# Nanobody swaps against shikimate kinase, one position at a time

The target is shikimate kinase from Bacteria.

Target sequence: MTRIVIYGNSGSGKTTLAHSYAAKLKLKYLDLDTITWDAPGVRKKTSESIAALDSFIANHDHWVIEGCYGSIILEAAKSAQELIFLNPGIQTCLENCKARPWEPHKYDSKESQDKNLEMLLNWVTQYETREDEFSLKTHRAIFDSFTGKKVELKTRLEMQNKAGSM

Starting nanobody: EVQLVESGGGLVQAGGSLRLSCAASGSILNYPIVGWYRQAPGKQRVVVASITSDGITFYSNSVKGRFTISRDNAKNTVYLQMNSLKPEDTAVYYCWLQPKPEEFYWGQGTQVTVSS

Backbone model:
Amino acid sequence: MTRIVIYGNSGSGKTTLAHSYAAKLKLKYLDLDTITWDAPGVRKKTSESIAALDSFIANHDHWVIEGCYGSIILEAAKSAQELIFLNPGIQTCLENCKARPWEPHKYDSKESQDKNLEMLLNWVTQYETREDEFSLKTHRAIFDSFTGKKVELKTRLEMQNKAGSM
Amino acid sequence: EVQLVESGGGLVQAGGSLRLSCAASGSILNYPIVGWYRQAPGKQRVVVASITSDGITFYSNSVKGRFTISRDNAKNTVYLQMNSLKPEDTAVYYCWLQPKPEEFYWGQGTQVTVSS
């Protein structure tokens, strides 16, 4: 079985690496964002998100799960064979978020996207000082407590090499 | 969609206090992080404070020790108690909700003006 969890800050490259794993190894892909909503703007209870996670795991033998939700990542890690922590540093995460193209299908105007980006960049910079489930502290604790195969990727080159070696 | 309405702003003398409120149209229990940011004229937006669903708080250095964030889940309301106000605290204050790490909802804001 191939069962991989990929996690880290916004802008760390989680989705890119997860898509590469899913395509090359024929894994079922789960973006944790897709199980956190009841409706636009309405967040599920964590217990409901975990129930959806458990259903996905029960229905698929080979998967890659990616996200940043520490409580859900910790649950998914119980079934994972490999845990991949993407931690390229705040500056890289900021650069990746800033490099996103204009997305007219998501935003009413460029001004709306720019205002959301300002909030996102502020959020990204708090990674190392926050203590919630989205923080470095929580993501580090999950990594340290995991007893299976694990790797922390700290640079773009390491992430590229990891994607190339599968 | 949740809607947010801020209130409690106004004009206050330096050293005074204000309590801001942010009423949400729906339950805030499911939002892991809620908070306040502010924007002074011609300045960048800065996060002032945030609080998680389990009570973990964050404060910017400029307000730590003077401001207290709280949430009343039964009333779907987030509060910012602002004490020892300074002229540099003058700004429009916005509450925000963050249902996902990269998605933010915010209200129209409430003006706080601190005169010397």
């Amino acid at each position: 079985m191939t069962r991989i969890v990929i996690y880290g800050n916004s802008g760390s490259g989680k989705t890119t690496l997860a898509h590469s794993y899913a395509a090359k190894l024929k894994l079922k892909y789960l973006d944790l964002d897709t199980i956190t909503w009841d409706a636009p703007g309405v967040r599920k209870k964590t217990s409901e998100s975990i129930a959806a996670l458990d259903s996905f795991i029960a229905n698929h033998d080979h998967w890659v799960i990616e996200g940043c939700y520490g409580s859900i990542i910790l649950e998914a890690a119980k079934s994972a064979q490999e845990l991949i922590f993407l931690n390229p540093g705040i500056q890289t995460c900021l650069e990746n978020c800033k490099a996103r193209p204009w997305e007219p299908h998501k935003y009413d105007s460029k001004e709306s996207q720019d205002k959301n980006l300002e909030m996102l960049l502020n959020w990204v910079t708090q990674y190392e000082t926050r203590e919630d489930e989205f923080s470095l502290k929580t993501h580090r604790a999950i990594f340290d407590s995991f007893t299976g195969k694990k790797v922390e990727l700290k640079t773009r080159l390491e992430m590229q090499n990891k994607a190339g070696s599968m | 969609e949740v809607q947010l309405v801020e209130s409690g702003g106004g004009l206050v003398q330096a050293g005074g206090s204000l309590r801001l409120s942010c009423a949400a149209s729906g339950s805030i229990l499911n939002y892991p992080i809620v908070g306040w940011y502010r924007q002074a004229p011609g300045k960048q937006r800065v996060v002032v404070a945030s609080i998680t669903s389990d009570g973990i708080t964050f404060y910017s250095n400029s307000v730590k020790g003077r401001f207290t964030i709280s949430r009343d889940n039964a009333k779907n309301t987030v509060y910012l108690q602002m004490n020892s106000l300074k002229p540099e605290d003058t700004a429009v204050y916005y509450c925000w909700l963050q249902p996902k790490p990269e998605e933010f909802y915010w209200g129209q804001g409430t003006q706080v003006t601190v005169s010397s």

Every structure and every binding outcome described here was computed, not measured in an experiment.

## 1. T52A

T52A was disfavored by the calculation, so the starting design remained the running best. T52 lies in CDR2, where its side chain packed against the target's D132. With alanine there, the model settled on no trustworthy binding pose, which leaves no new contacts to read. Alanine is smaller and lacks the hydroxyl, so a likely reason is that it filled the space beside D132 less well.

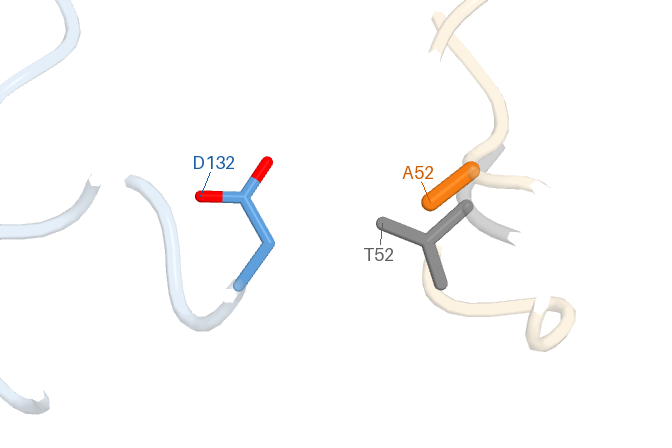
T52A in close-up, with the old side chain in gray, the new one in orange and the target's D132 in blue. Each close-up shows one of several predicted models, with close polar atoms joined by dashes; the description keeps to bonds found in a majority of the models.

## 2. F104T

By the score, this candidate was far inferior to the running best, which stayed unchanged. F104, in CDR3, packed on three target residues, M119, L120 and W123. The threonine version gave no dependable pose. Threonine is small and partly polar, and it probably could not replace a large aromatic ring on such a greasy patch.

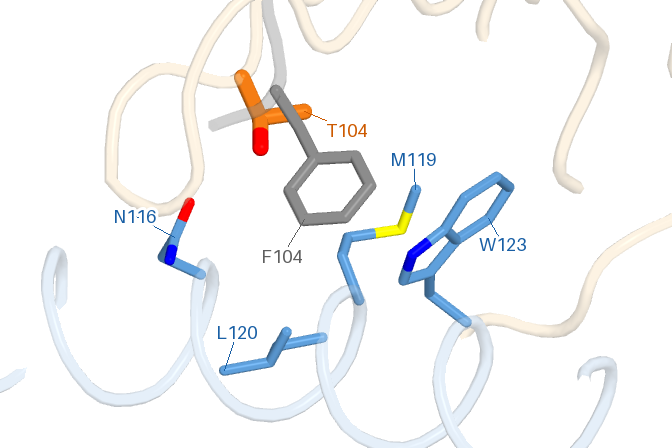
F104T laid onto the earlier design's pose, with the target's N116, M119, L120 and W123.

## 3. E103M

The calculation put E103M level with the running best, and the swap was not carried forward. E103 is a CDR3 residue that made only slight contact with the target's N116. Methionine made similarly slight contact with N116 and Y107, while the binder's F58 gained packing on the target's R130. Trading a charge for a greasy side chain mattered little here, presumably because neither one was much engaged.

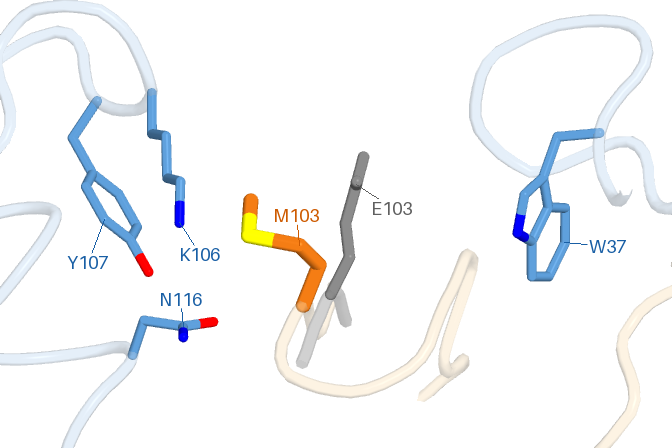
E103M in close-up, with the target's W37, K106, Y107 and N116.

## 4. P32D

P32D ranked higher than the starting design and became the running best. P32, in CDR1, packed on the target's R43 and F134. Aspartate kept both contacts and added a salt bridge with R43. It also brought a negative charge close to the target's E133, and the binder's N30 lost its packing on R43. The new pairing of opposite charges probably outweighed those costs.

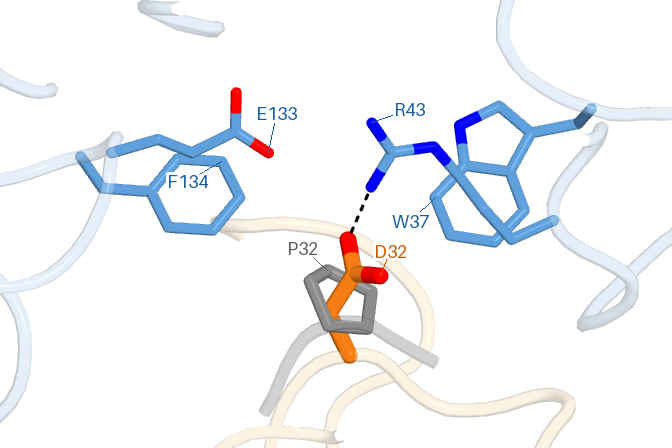
P32D in close-up, with the target's W37, R43, E133 and F134.

## 5. P99M

This candidate scored above the running best and replaced it, so M99 joined D32. In CDR3, P99 had packed on the target's G41. Methionine packed on both G41 and P40, and its backbone formed a hydrogen bond with the backbone of G41. Elsewhere the binder lost V47's packing on the target's N122 and P101's packing on W123 and F134. The longer, flexible, greasy side chain may have suited P40 well enough to cover those losses.

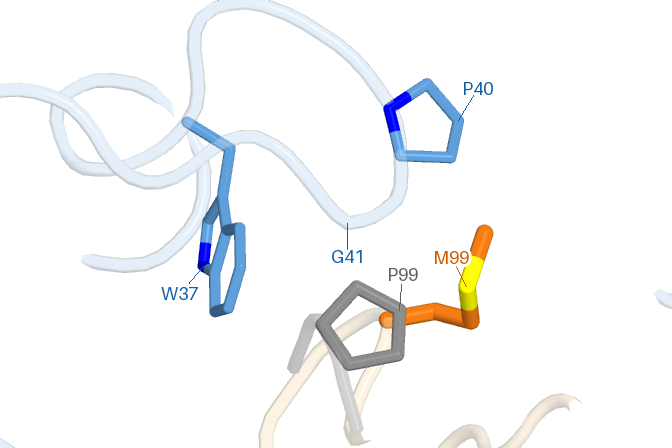
P99M in close-up, with the target's W37, P40 and G41.

## 6. S50R

S50R scored far below the running best and was dropped. S50 is a small CDR2 residue that lightly touched the target's Q126 and R130. Once arginine replaced it, no reliable pose emerged. The swap put a bulky positive side chain where a small neutral one had sat near the target's own R130, so crowding and like charge are the plausible culprits.

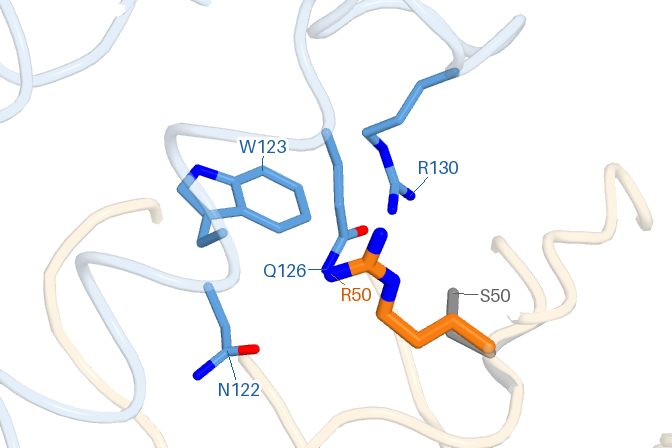
S50R laid onto the earlier design's pose, with the target's N122, W123, Q126 and R130.

## 7. L29F

There was nothing to choose between L29F and the running best, which was kept. L29 belongs to CDR1 but had no lasting contact with the target, and phenylalanine found none either. Both side chains are hydrophobic, and with neither one engaged, a neutral result is what one would expect.

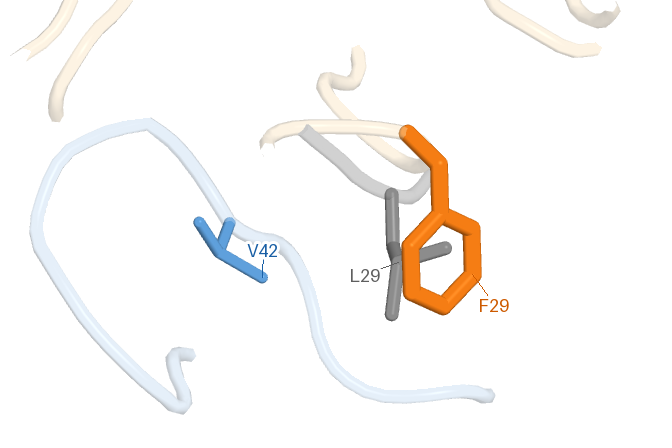
L29F in close-up, with the target's V42.

## 8. P101L

P101L was rated about equal to the running best and was not adopted. In CDR3, P101 packed on the target's D33, W37, C68 and Y69, and its backbone hydrogen-bonded to W123. Leucine kept C68 and Y69, gave up D33, W37 and the hydrogen bond, and packed on W123 and F134 instead. The binder's Q98 also picked up packing on W37. One greasy side chain had replaced another, and the gains and losses seem to have roughly cancelled.

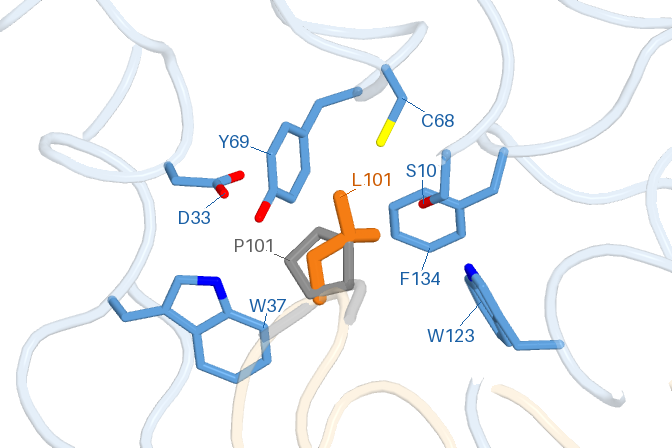
P101L in close-up, with the target's S10, D33, W37, C68, Y69, W123 and F134.

## 9. D32W

The calculation strongly disfavored D32W, and D32 stayed in the running best. The aspartate had held a salt bridge with the target's R43 and packed on F134. Tryptophan packed on W37, W123 and F134, which looks generous on paper, and the binder's R45 gained a salt bridge with the target's E118. However, the R43 salt bridge was gone, Y31 no longer packed on G41, and I33 lost both W123 and F134. Aromatic surface apparently did not make up for the lost charge pairing and the disturbed neighbors.

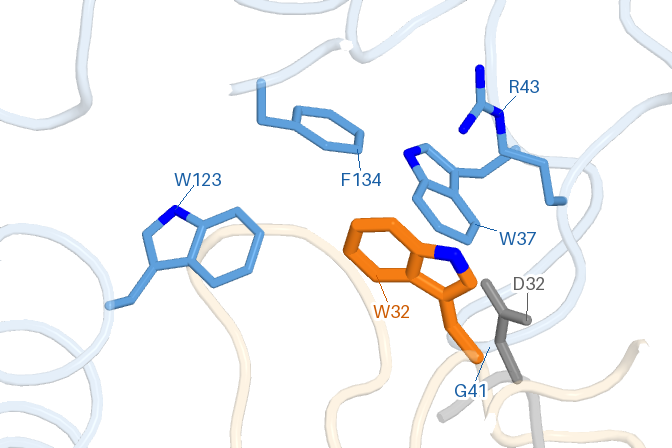
D32W, with the old binder laid onto the new pose and the target's W37, G41, R43, W123 and F134.

## 10. S53R

S53R was superior by the score, and the running best now carried D32, M99 and R53. S53, in CDR2, had no steady contact with the target. The arginine side chain reached the target's R43 and K44, hydrogen-bonding to the backbone of both and packing on R43. The binder's Q98 gained packing on W37 as well. Placing a positive charge near R43 should carry a cost, but the new hydrogen bonds probably more than paid for it.

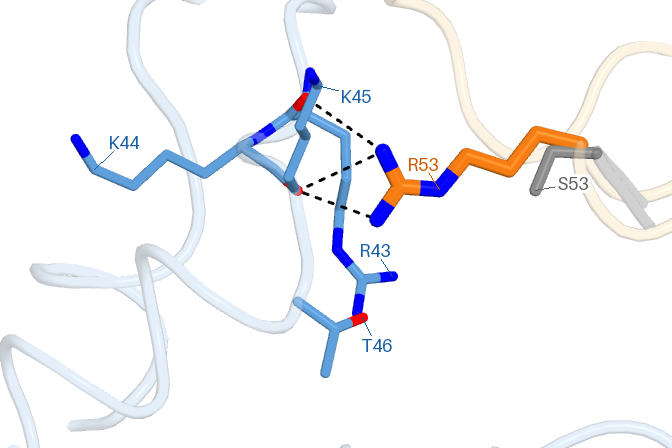
S53R in close-up, with the target's R43, K44, K45 and T46.

## 11. E103N

E103N ranked far lower than the running best and was rejected. E103 grazed the target's K106, Y107 and N116, and asparagine still grazed Y107 and N116. That small change does not explain so large a drop. Loss of the negative charge near K106 is a tempting answer, but methionine had removed the same charge in an earlier background without a penalty. The cause is best left open.

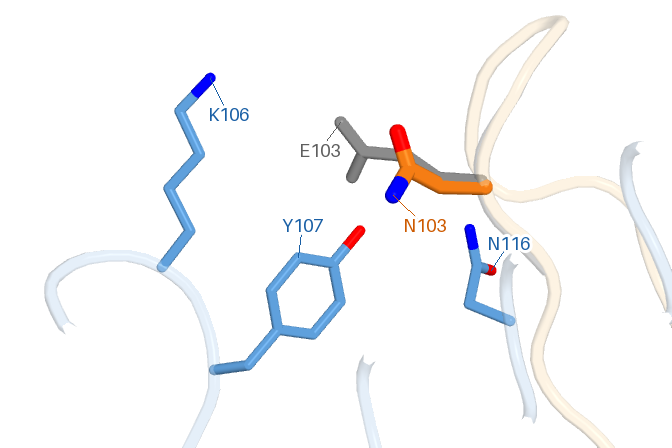
E103N in close-up, with the target's K106, Y107 and N116.

## 12. R53K

R53K fell far below the running best by the score, so R53 stayed. Lysine keeps arginine's positive charge, yet it made no steady contact with the target, and the hydrogen bonds to the backbone of R43 and K44 disappeared along with the packing on R43. Positive charge alone was evidently not what the model rewarded here. Arginine's larger, hydrogen-bond-rich end group is the likelier asset.

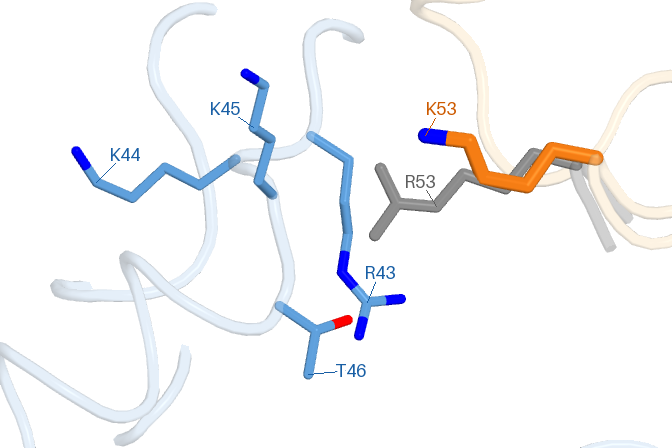
R53K in close-up, with the target's R43, K44, K45 and T46.

## 13. Q98M

Q98M scored on a par with the running best, which was left as it was. The CDR3 residue Q98 packed on the target's W37. Methionine kept that contact and added W123, while the binder's D32 gained packing on F134. Both side chains are long and flexible enough to lie against an aromatic ring, which may be why the exchange was neutral. The extra contacts brought no visible gain.

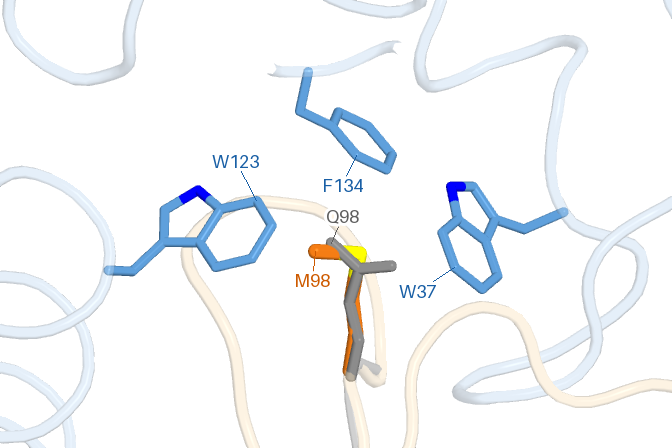
Q98M in close-up, with the target's W37, W123 and F134.

## 14. R53G

The calculation came down heavily against R53G, and the running best did not change. Glycine has no side chain to reach with, so the hydrogen bonds to the backbone of the target's R43 and K44 were lost, as was the packing on R43. No steady contact took their place. The result fits the view that the arginine side chain itself was doing the work.

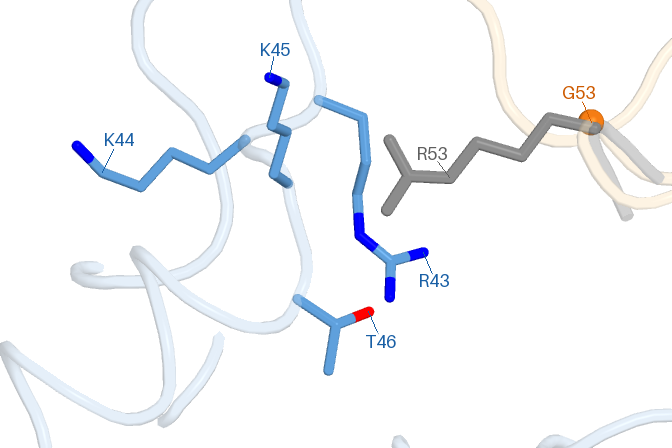
R53G in close-up, with the target's R43, K44, K45 and T46.

## 15. N30Q

N30Q matched the running best without displacing it. N30, in CDR1, packed on the target's V42 and shared a backbone-to-backbone hydrogen bond with R43. Glutamine preserved both contacts, and the binder's R53 gained a hydrogen bond to the target's T46. Because the hydrogen bond at position 30 does not use the side chain, a slightly longer amide probably had little to alter.

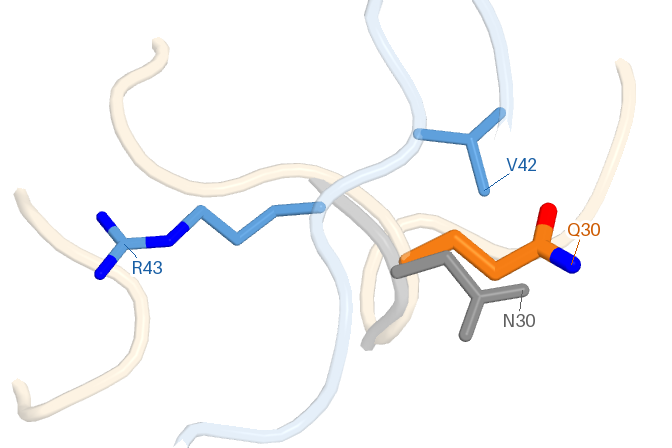
N30Q in close-up, with the target's V42 and R43.

## 16. I33N

I33N was far inferior by the score, and I33 was retained. This CDR1 isoleucine packed on the target's W123 and F134, whereas asparagine only brushed W123. The binder's Q98 shifted its packing from W37 to W123, T52 lost D132, and P101 lost D33. A polar side chain was likely a poor replacement for a greasy one between two aromatic residues.

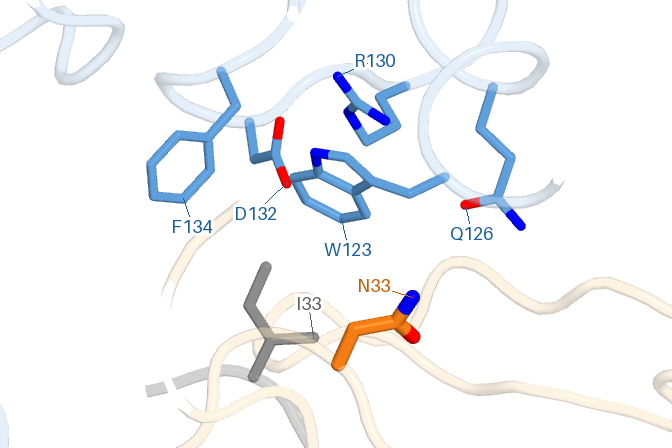
I33N in close-up, with the target's W123, Q126, R130, D132 and F134.

## 17. N30V

N30V came out even with the running best and was not carried forward. Valine still packed on the target's V42, and the backbone-to-backbone hydrogen bond with R43 survived. A greasy side chain might have been expected to help beside V42, but no benefit appeared. As with glutamine, the contacts at this position hardly depended on which side chain was present.

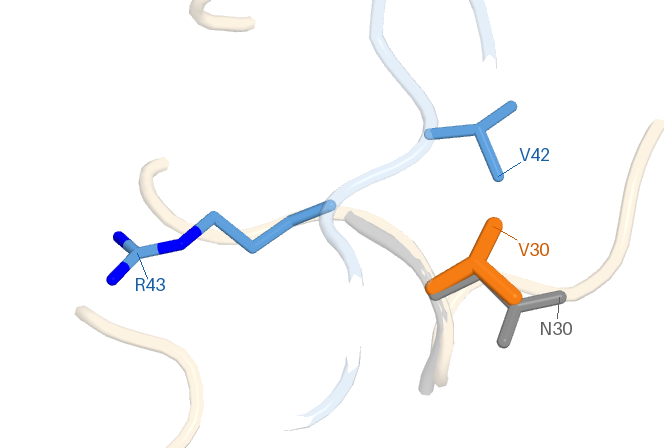
N30V in close-up, with the target's V42 and R43.

## 18. R53D

R53D ranked far below the running best, which kept its arginine. An acidic residue near the target's R43, K44 and K45 sounds attractive, but the aspartate made no steady contact with any of them. The arginine's hydrogen bonds and packing were lost, and so were D32's packing on R43 and Q98's on W37. Opposite charge seems to have been no use to a side chain that did not engage.

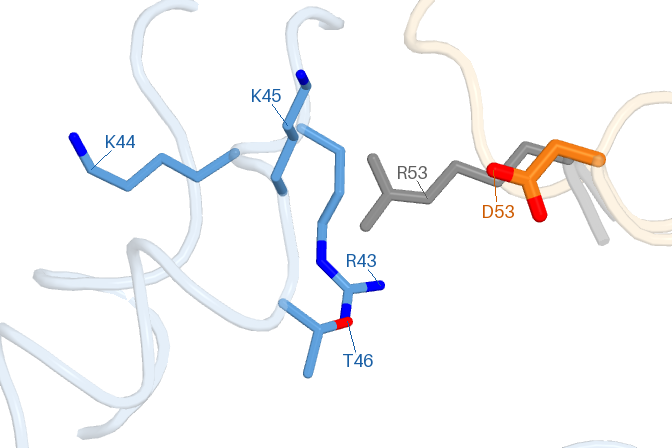
R53D in close-up, with the target's R43, K44, K45 and T46.

## The overall best

The overall best was the running best set at S53R. It carries P32D, P99M and S53R, and it ranked far above the starting design.

Final sequence: EVQLVESGGGLVQAGGSLRLSCAASGSILNYDIVGWYRQAPGKQRVVVASITRDGITFYSNSVKGRFTISRDNAKNTVYLQMNSLKPEDTAVYYCWLQMKPEEFYWGQGTQVTVSS

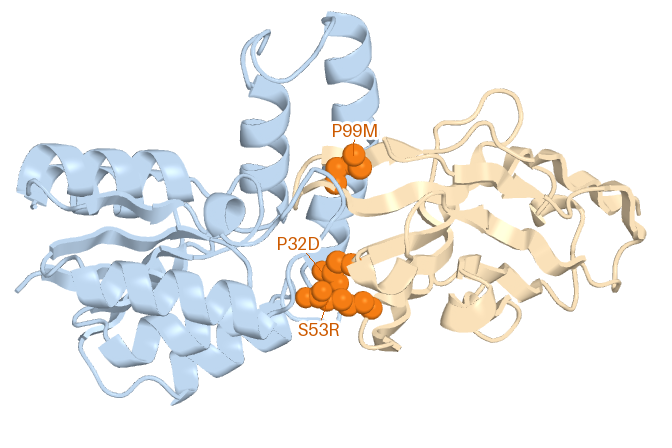
The whole final complex, with the target in pale blue, the binder in pale orange and the side chains that differ from the start as orange spheres.

## What this target wants from a binder

The predictions favor a binder that treats the target's surface as two kinds of ground. Around W37, M119, L120, W123 and F134 it is greasy and aromatic. There, F104 and I33 looked essential: a small or polar replacement was heavily penalized at each. Position 101 accepted proline or leucine, and position 98 accepted glutamine or methionine. At position 99, methionine was preferred to proline beside P40 and G41.

Around R43 and K44, specific polar contacts counted for more. Position 32 favored aspartate, which formed a salt bridge with R43, over both proline and tryptophan. Position 53 favored arginine, which hydrogen-bonded to the target's backbone. Serine, lysine, glycine and aspartate all ranked lower there, so neither positive nor negative charge is enough by itself.

In CDR2, the model preferred threonine to alanine at position 52, near D132, and a small serine to a bulky arginine at position 50, near R130. Positions 29 and 30 tolerated every swap tried, so they offer freedom but little expected gain. Position 103 calls for caution: methionine was neutral and asparagine costly, for no clear reason.

E102 also looks important in the final model, with a salt bridge to the target's R100 and a hydrogen bond to S10, but it was never varied, so its value is untested even by calculation. The main things to avoid are shrinking F104, putting a polar residue at 33, giving up the D32 salt bridge for more aromatic surface, and assuming that extra contacts or a matching charge will raise the predicted ranking.